# Mutating a minibinder against a Propionibacteriales NUDIX protein

A proline on a loop of the target, a NUDIX domain-containing protein from Propionibacteriales, sat amid aromatic and aliphatic side chains of the 67-residue starting binder. All structures and binding outcomes here came from computational prediction, and none was measured.

Target sequence: MPISDYLAGLRDKVGHDLLMMPCAAGIVRDAGRRILLQRRSDNGLWSVPGGALDPDEHPAEGCVREVYEETGLVVRPVQLLSVETHPLTTYPNCDVAQAVVTVFDCRVVGGELARLDGESLELRFFAPDALPTSPFVQRFLPEVFDDGRTSAAFAWDESWLDVRRSAPRSDSVTS

Starting binder: MTPSEKYAEEYLKKYNINVEIARIDLIKYMKRMGYSEKDIEGFKQLSDDKVMEIYASMVMSGYDLVQ

Here is the predicted structure of the unmutated complex.
């Protein structure tokens, strides 16, 4: 996928250094609670619609735009499902990037599934218990695919407290 | 080890990816994605270790480079 003019300009300034990118993705459900996936033209794998935010764009706004651009559907984000950091990628030109993805539950409110020019081979709704085995699907927290009302999910590991709990004591506090 | 790191190790083992195969796969990816000829030539100059690092990183991120 071509990068935006904004990101291309940033690359000119920072070279290959890591860029952390705010992104949004949509879990688009039909009336039967199936989930829309797109089969990418670049690798033939099923993925969740989404992409990087534009400047001044709210994550929900970016979700609506990316879903429309990729699928032709107009969706309403109805629930925040998660905020997640996806794996860091080093690309063959040595660019390094990592996405922080805000994920929304979305309902279709308009548009029509569009035959996409060269960017998607296929669009299909899948039952939640029959999702394809694709790394681009599996890297999301599994809770985003649950059918039902939940609070937003996030990754957590209690060991993340250990570094802070083990910090040296300050003697100046006890004097 | 993370699940993504384990997945990548299993992928490289399953397809017997060595650096010569990795170079072929990544150049095919670069051409398919429209990377410039300068980018492709720069990639060809990378060390074997760097090529394998890139390959593993992309597999960990969910890319299927064997195709």
């Amino acid at each position: 996928m071509p990068i935006s003019d904004y990101l291309a300009g940033l690359r000119d300034k920072v070279g290959h250094d890591l860029l952390m990118m705010p992104c949004a993705a949509g879990i688009v459900r039909d009336a039967g609670r199936r989930i829309l996936l797109q089969r990418r033209s670049d690798n033939g794998l099923w993925s969740v619609p989404g992409g990087a935010l534009d400047p001044d764009e709210h994550p929900a706004e970016g979700c609506v735009r990316e879903v429309y651009e990729e699928t032709g559907l107009v969706v309403r984000p109805v629930q925040l499902l998660s905020v997640e950091t996806h794996p860091l990628t080093t690309y063959p030109n040595c660019d390094v990037a990592q996405a922080v993805v805000t994920v929304f539950d979305c309902r279709v409110v308009g548009g029509e599934l569009a035959r996409l020019d060269g960017e998607s081979l296929e669009l299909r709704f899948f039952a939640p218990d029959a999702l394809p085995t694709s790394p681009f699907v599996q890297r999301f927290l599994p809770e985003v695919f649950d059918d039902g009302r939940t609070s937003a999910a996030f990754a957590w590991d209690e060991s993340w407290l250990d570094v802070r709990r083990s910090a040296p004591r300050s003697d100046s506090v006890t004097s | 080890m993370t699940p993504s790191e384990k997945y990548a190790e299993e992928y490289l083992k399953k397809y017997n990816i060595n650096v010569e195969i990795a170079r072929i796969d990544l150049i095919k990816y670069m051409k398919r994605m429209g990377y410039s000829e300068k980018d492709i030539e720069g990639f060809k100059q990378l060390s074997d270790d760097k090529v394998m690092e890139i390959y593993a990183s992309m597999v960990m991120s969910g890319y299927d480079l064997v195709q």

That proline, target Pro92, met binder Tyr29, Met30, Phe43, Ile54 and Met58. Nearby, the binder's fourth helix and the loop after it ran along target residues 88 to 91. The starting binder served as the initial running best.

## 1. Position 57

The first variant had histidine in place of Ser57, a fourth-helix residue that hydrogen-bonded to the backbone of target Leu88 and Thr90 and rested against Thr90. Predicted binding was far weaker, and no reliable pose emerged. A ring probably could not fit where the small hydroxyl had approached the target's main chain.

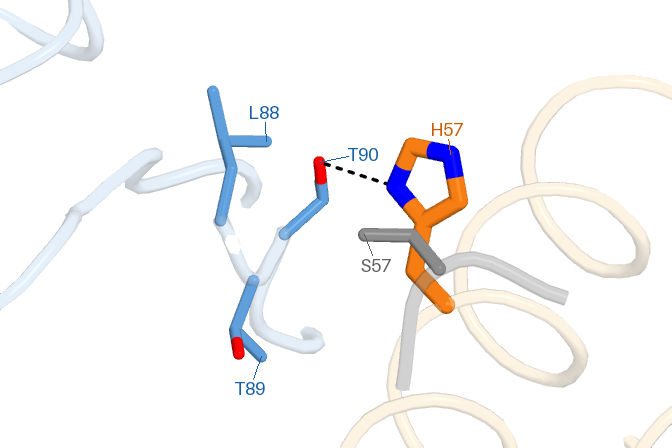
Histidine (orange) in place of binder Ser57 (gray), with target Leu88, Thr89 and Thr90 (blue). These views use one predicted model apiece and draw its polar contacts as dashes; the description keeps to bonds found in a majority of the models.

## 2. Positions 4, 29, 54 and 62

This variant combined valine in place of Ser4, phenylalanine in place of Tyr29, alanine in place of Ile54 and serine in place of Gly62. Tyr29 and Ile54 had covered target Pro92, with Ile54 also on Thr90; the other two only grazed the target. The modelled interface deteriorated. In a different pose, Val4 met target Leu45, Ala54 met Pro135 and Ser62 hydrogen-bonded to His86, while Phe29 had no consistent partner. Lost packing around the proline may have outweighed these gains.

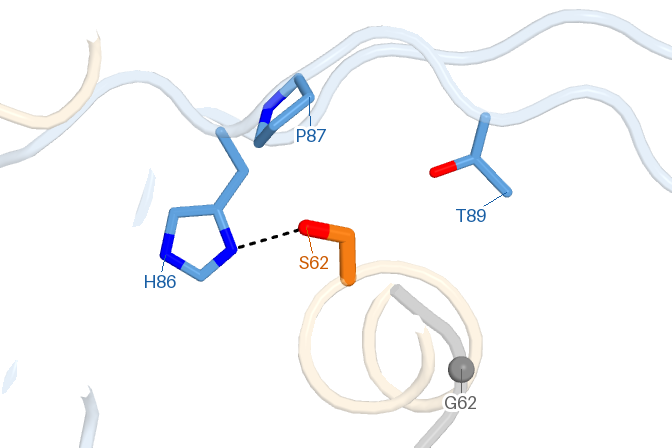
Overlay of serine in place of binder Gly62, with target His86, Pro87 and Thr89.

## 3. Positions 30, 54, 58 and 63

The mutations were leucine in place of Met30, glutamate in place of Ile54, glutamine in place of Met58 and valine in place of Tyr63. The first three original residues touched target Pro92, and Tyr63 packed against and hydrogen-bonded to target Tyr91. Predicted binding became much weaker, with no dependable placement of the binder. Polar groups at 54 and 58 plausibly disrupted the nonpolar cluster, though no mutation was isolated.

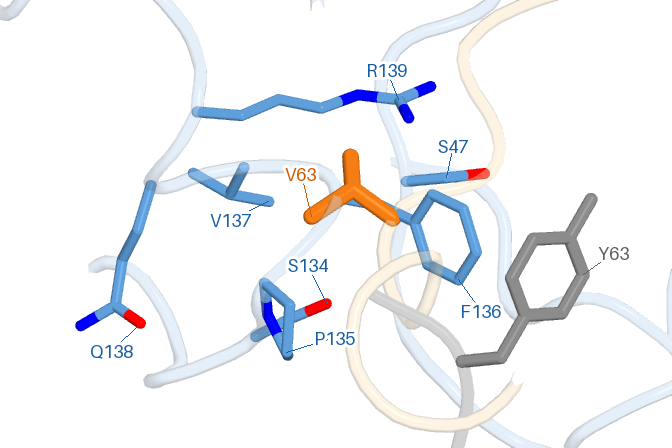
Overlay of valine in place of binder Tyr63, with target Ser47 and Ser134 through Arg139.

## 4. Position 39

Histidine went in place of Asp39, which lay against target Asn93 from the binder's third helix. The modelled interface deteriorated. His39 still touched Asn93, so the contacts did not explain the decline.

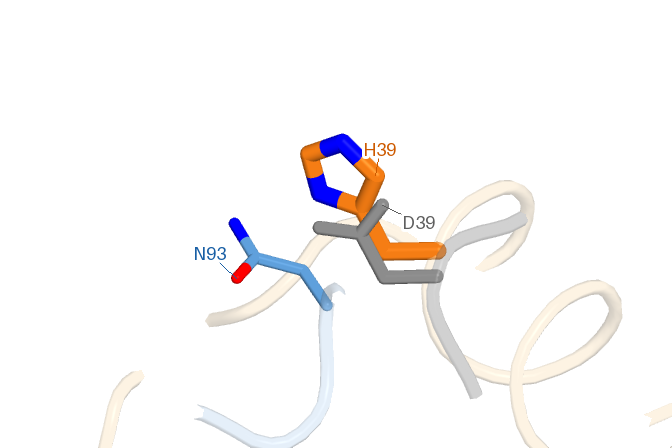
Histidine in place of binder Asp39, with target Asn93.

## 5. Positions 29, 33, 35 and 43

This variant carried methionine in place of Tyr29, arginine in place of Met33, asparagine in place of Tyr35 and tyrosine in place of Phe43. Tyr29 and Phe43 had pressed on target Pro92 and Tyr35 on Asn93, while Met33 brushed Met1. Predicted binding was far weaker, and the pose was left uncertain. Removing two rings and adding a hydroxyl to a third may have undone the packing around this target loop.

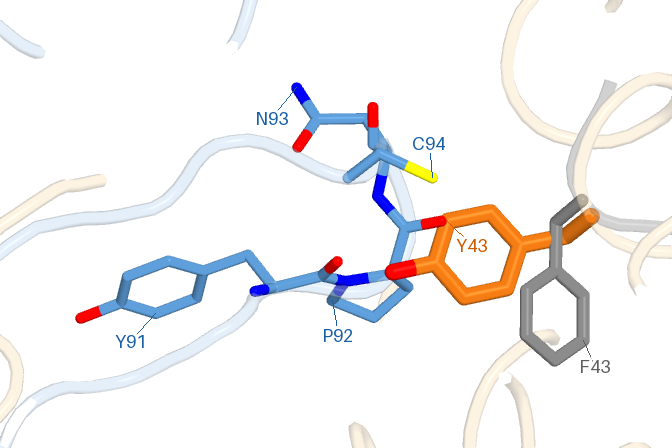
Overlay of tyrosine in place of binder Phe43, with target Tyr91 through Cys94.

## 6. Positions 32, 35, 43 and 50

Here the binder had aspartate in place of both Arg32 and Tyr35, tyrosine in place of Phe43 and glutamate in place of Lys50. Tyr35 and Phe43 had contacted target Asn93 and Pro92, respectively; Arg32 lightly touched Asp42, and Lys50 skimmed Thr90 and Cys94. The modelled interface deteriorated sharply, leaving no trustworthy pose. As in variant 5, position 35 lost its ring and position 43 gained a hydroxyl. Repulsion near target Asp42 was another possible cause.

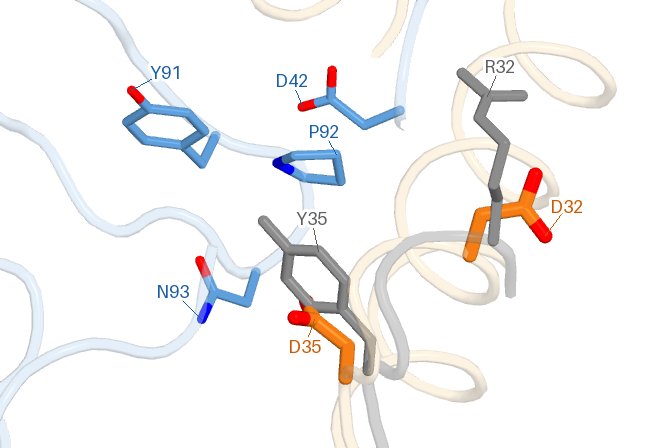
Overlay of aspartate in place of binder Tyr35 and Arg32, with target Asp42 and Tyr91 through Asn93.

## 7. Position 64

Proline was put in place of Asp64, a residue of the binder's C-terminal loop with no lasting target contact. Predicted binding was about the same, and the running best was retained. Pro64 reached target Leu45, a contact that apparently added little.

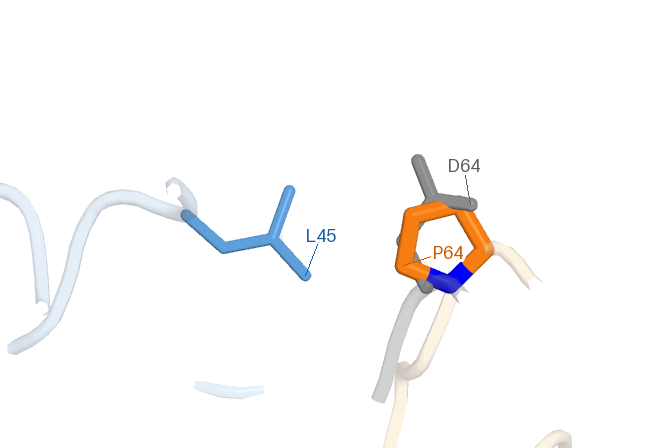
Proline in place of binder Asp64, with target Leu45.

## 8. Positions 35, 53, 60 and 63

This variant had phenylalanine in place of Tyr35, glutamine in place of Glu53, valine in place of Met60 and asparagine in place of Tyr63. The tyrosines had engaged target Asn93 and Tyr91, while Glu53 and Met60 grazed Thr90 and Pro87. The modelled interface held roughly level, and the variant was not kept. In a shifted pose, Phe35 stayed on target Asn93, Gln53 had no stable contact, and Val60 and Asn63 touched the target only lightly. Neither tyrosine hydroxyl seemed essential.

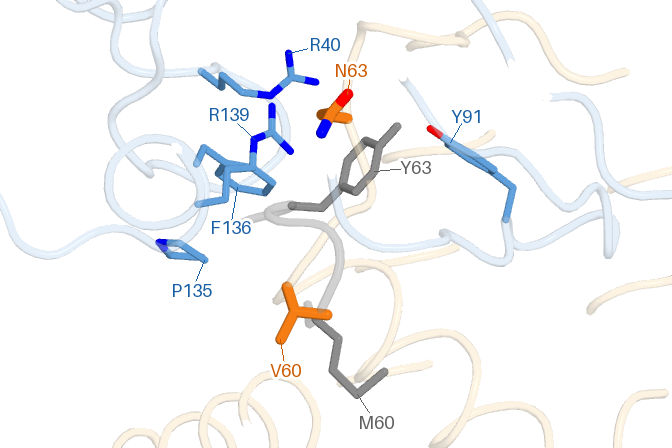
Overlay of asparagine in place of binder Tyr63 and valine in place of Met60, with target Arg40, Tyr91, Pro135, Phe136 and Arg139.

## 9. Position 57

Glutamine was tried in place of Ser57, the hydrogen-bond partner of the target backbone at Leu88 and Thr90. Predicted binding was much weaker, and the binder found no convincing pose. Glutamine and histidine can both form hydrogen bonds, so their size was the likelier obstacle.

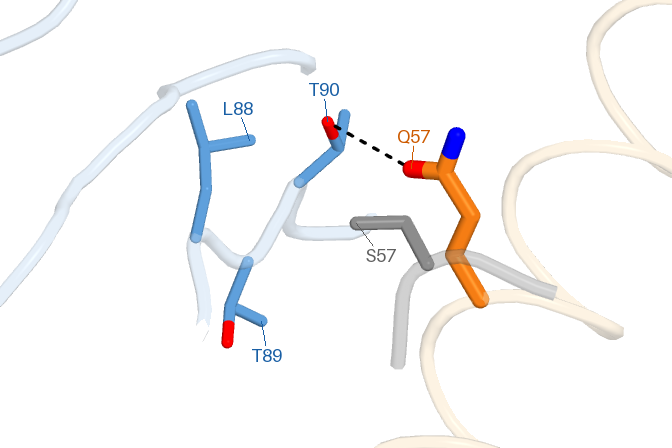
Glutamine in place of binder Ser57, with target Leu88, Thr89 and Thr90.

## 10. Positions 4, 32, 43 and 61

The mutations were isoleucine in place of Ser4, tyrosine in place of Arg32, methionine in place of Phe43 and valine in place of Ser61. Phe43 had rested on target Pro92 and Ser61 had hydrogen-bonded to Thr89; the other two were peripheral. The modelled interface deteriorated greatly, with no reliable pose. Losing the ring at 43 or the hydroxyl at 61 could have contributed.

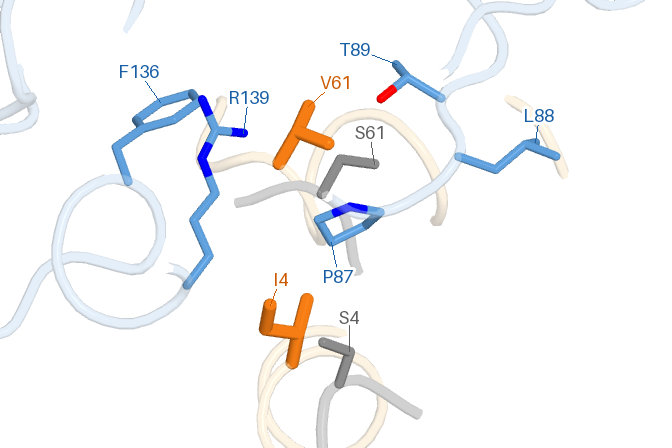
Valine in place of binder Ser61 and isoleucine in place of Ser4, with target Pro87 through Thr89, Phe136 and Arg139.

## 11. Position 32

Lysine went in place of Arg32, a second-helix residue in slight contact with target Asp42. Predicted binding was essentially unchanged, so the running best stood. Lys32 preserved the positive charge and hydrogen-bonded to the backbone of target Ser41, a bond perhaps too exposed to add much.

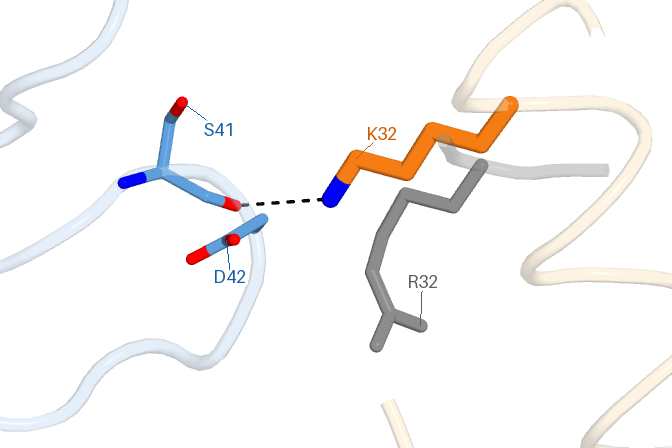
Lysine in place of binder Arg32, with target Ser41 and Asp42.

## 12. Position 63

This variant had leucine in place of Tyr63, the loop residue that lay against target Tyr91 and hydrogen-bonded to it. Predicted binding was far stronger, and the variant became the running best.

The pose shifted, and Leu63 settled against target Ala25, His86 and Val101. Binder Tyr11 gained contact with target Leu45, Tyr29 with Asp42 and Ile54 with Tyr91, while Ser61 lost its hydrogen bond to Thr89. Leucine probably suited the largely nonpolar patch on the target's strands better than bulky tyrosine or polar asparagine. The shorter valine had been tried only alongside other mutations.

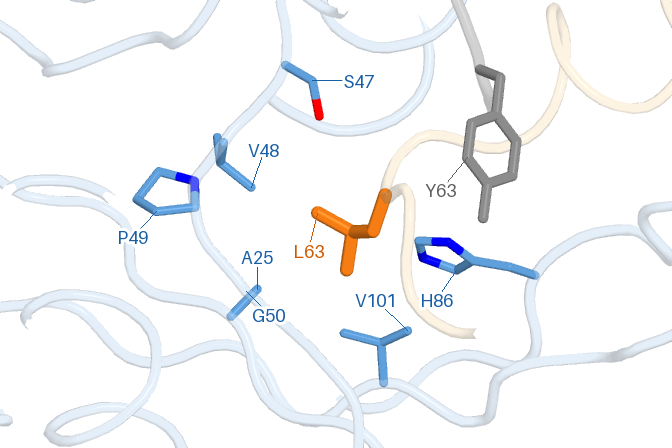
Overlay of leucine in place of binder Tyr63, with target Ala25, Ser47 through Gly50, His86 and Val101.

## 13. Position 65

Phenylalanine was placed in the binder's terminal loop in place of Leu65, which now touched target Cys23 and Gly51. The modelled interface was about as good as before, and leucine was retained. Phe65 additionally reached target Ala25, Gly50, Ala99 and Val101, and its backbone bonded to that of Ala52. There was evidently room for a ring, but wider contact brought no clear benefit.

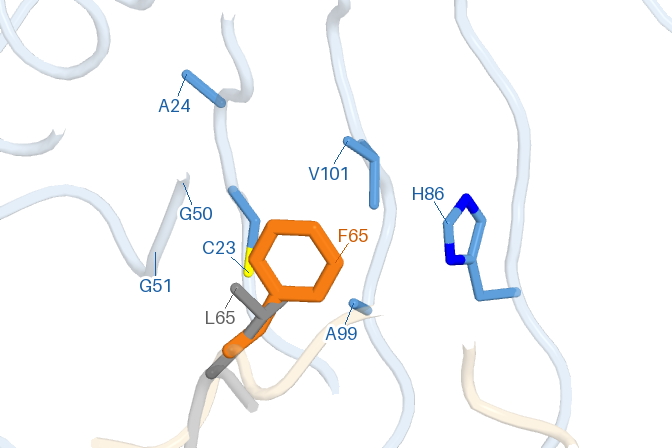
Phenylalanine in place of binder Leu65, with target Cys23, Ala24, Gly50, Gly51, His86, Ala99 and Val101.

## 14. Positions 26, 39, 61 and 63

This variant combined arginine in place of Leu26, tryptophan in place of Asp39, lysine in place of Ser61 and glutamine in place of Leu63. Leu26 had grazed target Pro92, Asp39 met Asn93, Ser61 met Thr89, and Leu63 occupied the patch at Ala25 and Val101. Predicted binding was far weaker, without a settled pose. Glutamine probably suited that patch poorly, although the three other, bulkier replacements may also have interfered.

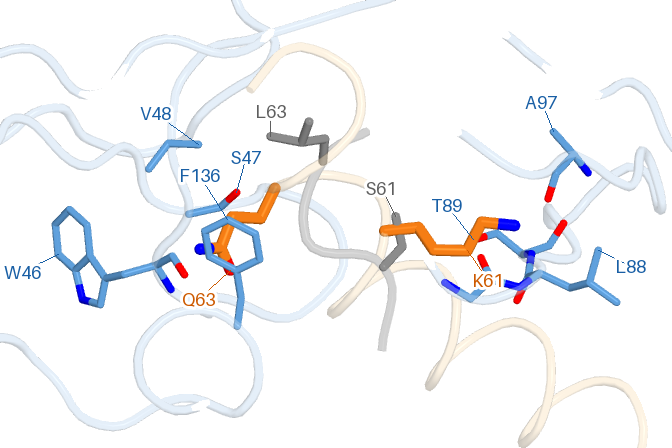
Overlay of lysine in place of binder Ser61 and glutamine in place of Leu63, with target Trp46 through Val48, Pro87 through Thr89, Ala97 and Phe136.

## 15. Positions 7, 29, 33 and 64

The binder received tryptophan in place of both Tyr7 and Tyr29, glutamine in place of Met33 and glutamate in place of Asp64. Tyr7 had touched target Arg139, and Tyr29 Asp42 and Pro92; Met33 rested on Glu119, which Asp64 brushed. The modelled interface improved, and all four mutations entered the running best.

Trp7 spread across target Leu45, Thr133, Ser134 and Pro135. Trp29 kept the tyrosine's contacts and added a hydrogen bond to target Ser41, while Gln33 made only glancing contact. Glu64 lay along target Arg40 through Asp42 and hydrogen-bonded to Ser41, despite the nearby negative charge of Asp42. Binder Arg32 also bonded to target Ser41, and Gln67 to Arg11. Broader rings and the polar network around Ser41 plausibly helped, but their contributions could not be separated.

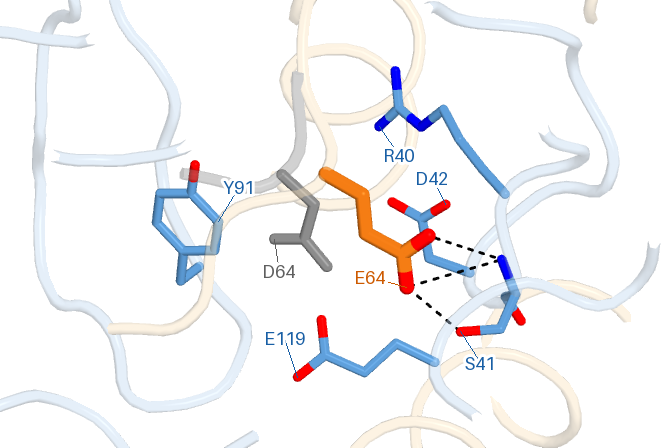
Glutamate in place of binder Asp64, with target Arg40, Ser41, Asp42, Tyr91 and Glu119.

## 16. Position 43

Tryptophan went in place of Phe43, the third-helix ring on target Pro92. The modelled interface deteriorated severely. Trp43 still met the proline and hydrogen-bonded to its backbone, and new contacts appeared at target Met21, Asn43 and Thr89. However, binder Leu26 left target Pro92, Leu46 left Cys94, and Trp29 lost its bond to Ser41. The larger ring probably displaced its neighbours in a closely fitted cluster.

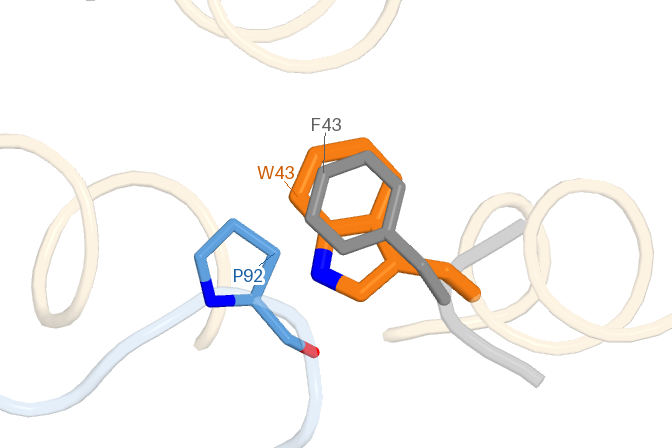
Tryptophan in place of binder Phe43, with target Pro92.

## 17. Positions 32, 61, 62 and 66

This variant had lysine in place of Arg32, alanine in place of Ser61, aspartate in place of Gly62 and phenylalanine in place of Val66. Arg32 had hydrogen-bonded to target Ser41, the backbones of Ser61 and Gly62 to Arg40 and Ser47, and Val66 had touched Ile3. Predicted binding was weaker, and the running best stayed.

Ala61 and Phe66 kept their predecessors' contacts. Lys32 only skimmed target Ser41, Asp62 lay against Phe136 without the bond to Ser47, and binder Gln67 left target Ala97. The lost hydrogen bonds, or a charge beside an aromatic ring, may have been responsible.

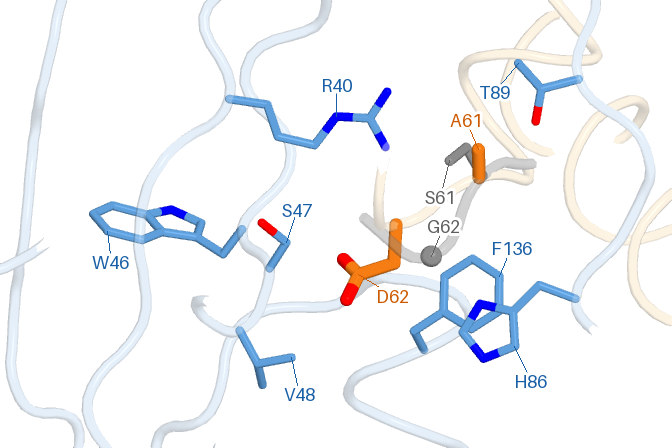
Aspartate in place of binder Gly62 and alanine in place of Ser61, with target Arg40, Trp46 through Val48, His86, Thr89 and Phe136.

## What the target wanted from a binder

The overall best was variant 15, carrying Trp7, Trp29, Gln33, Leu63 and Glu64. Its interface was confidently modelled, and its predicted binding was far stronger than the starting binder's.

Final binder: MTPSEKWAEEYLKKYNINVEIARIDLIKWMKRQGYSEKDIEGFKQLSDDKVMEIYASMVMSGLELVQ

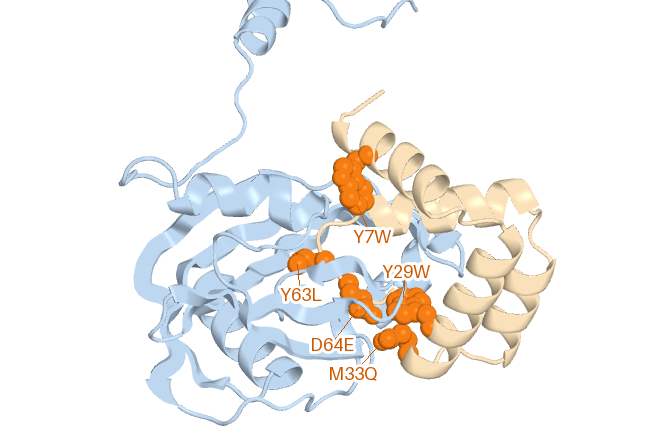
The final complex, with the target pale blue, the binder pale orange and side chains that differ from the start as orange spheres.

The predictions favored a snug, mostly nonpolar cup around target Pro92, built from binder Leu26, Trp29, Met30, Phe43, Ile54 and Met58, with an aromatic residue at 35 beside target Asn93. They also favored a small serine at binder position 57 against the target backbone. The clearest single gain came from leucine at 63, which ended up against target Gly50 and Val101.

As a group, the predictions favored broad rings at binder positions 7 and 29 and glutamate at 64, with Trp29, Arg32 and Glu64 bonding to target Ser41. Glycine at 62 was kept, its backbone bonded to target Ser47.

The predictions disfavored larger side chains at binder position 57, tryptophan at 43 and histidine at 39. They also disfavored combinations that made the proline's surroundings polar or removed the ring at 35. Extra contacts alone, as with Pro64 or Phe65, did not strengthen predicted binding.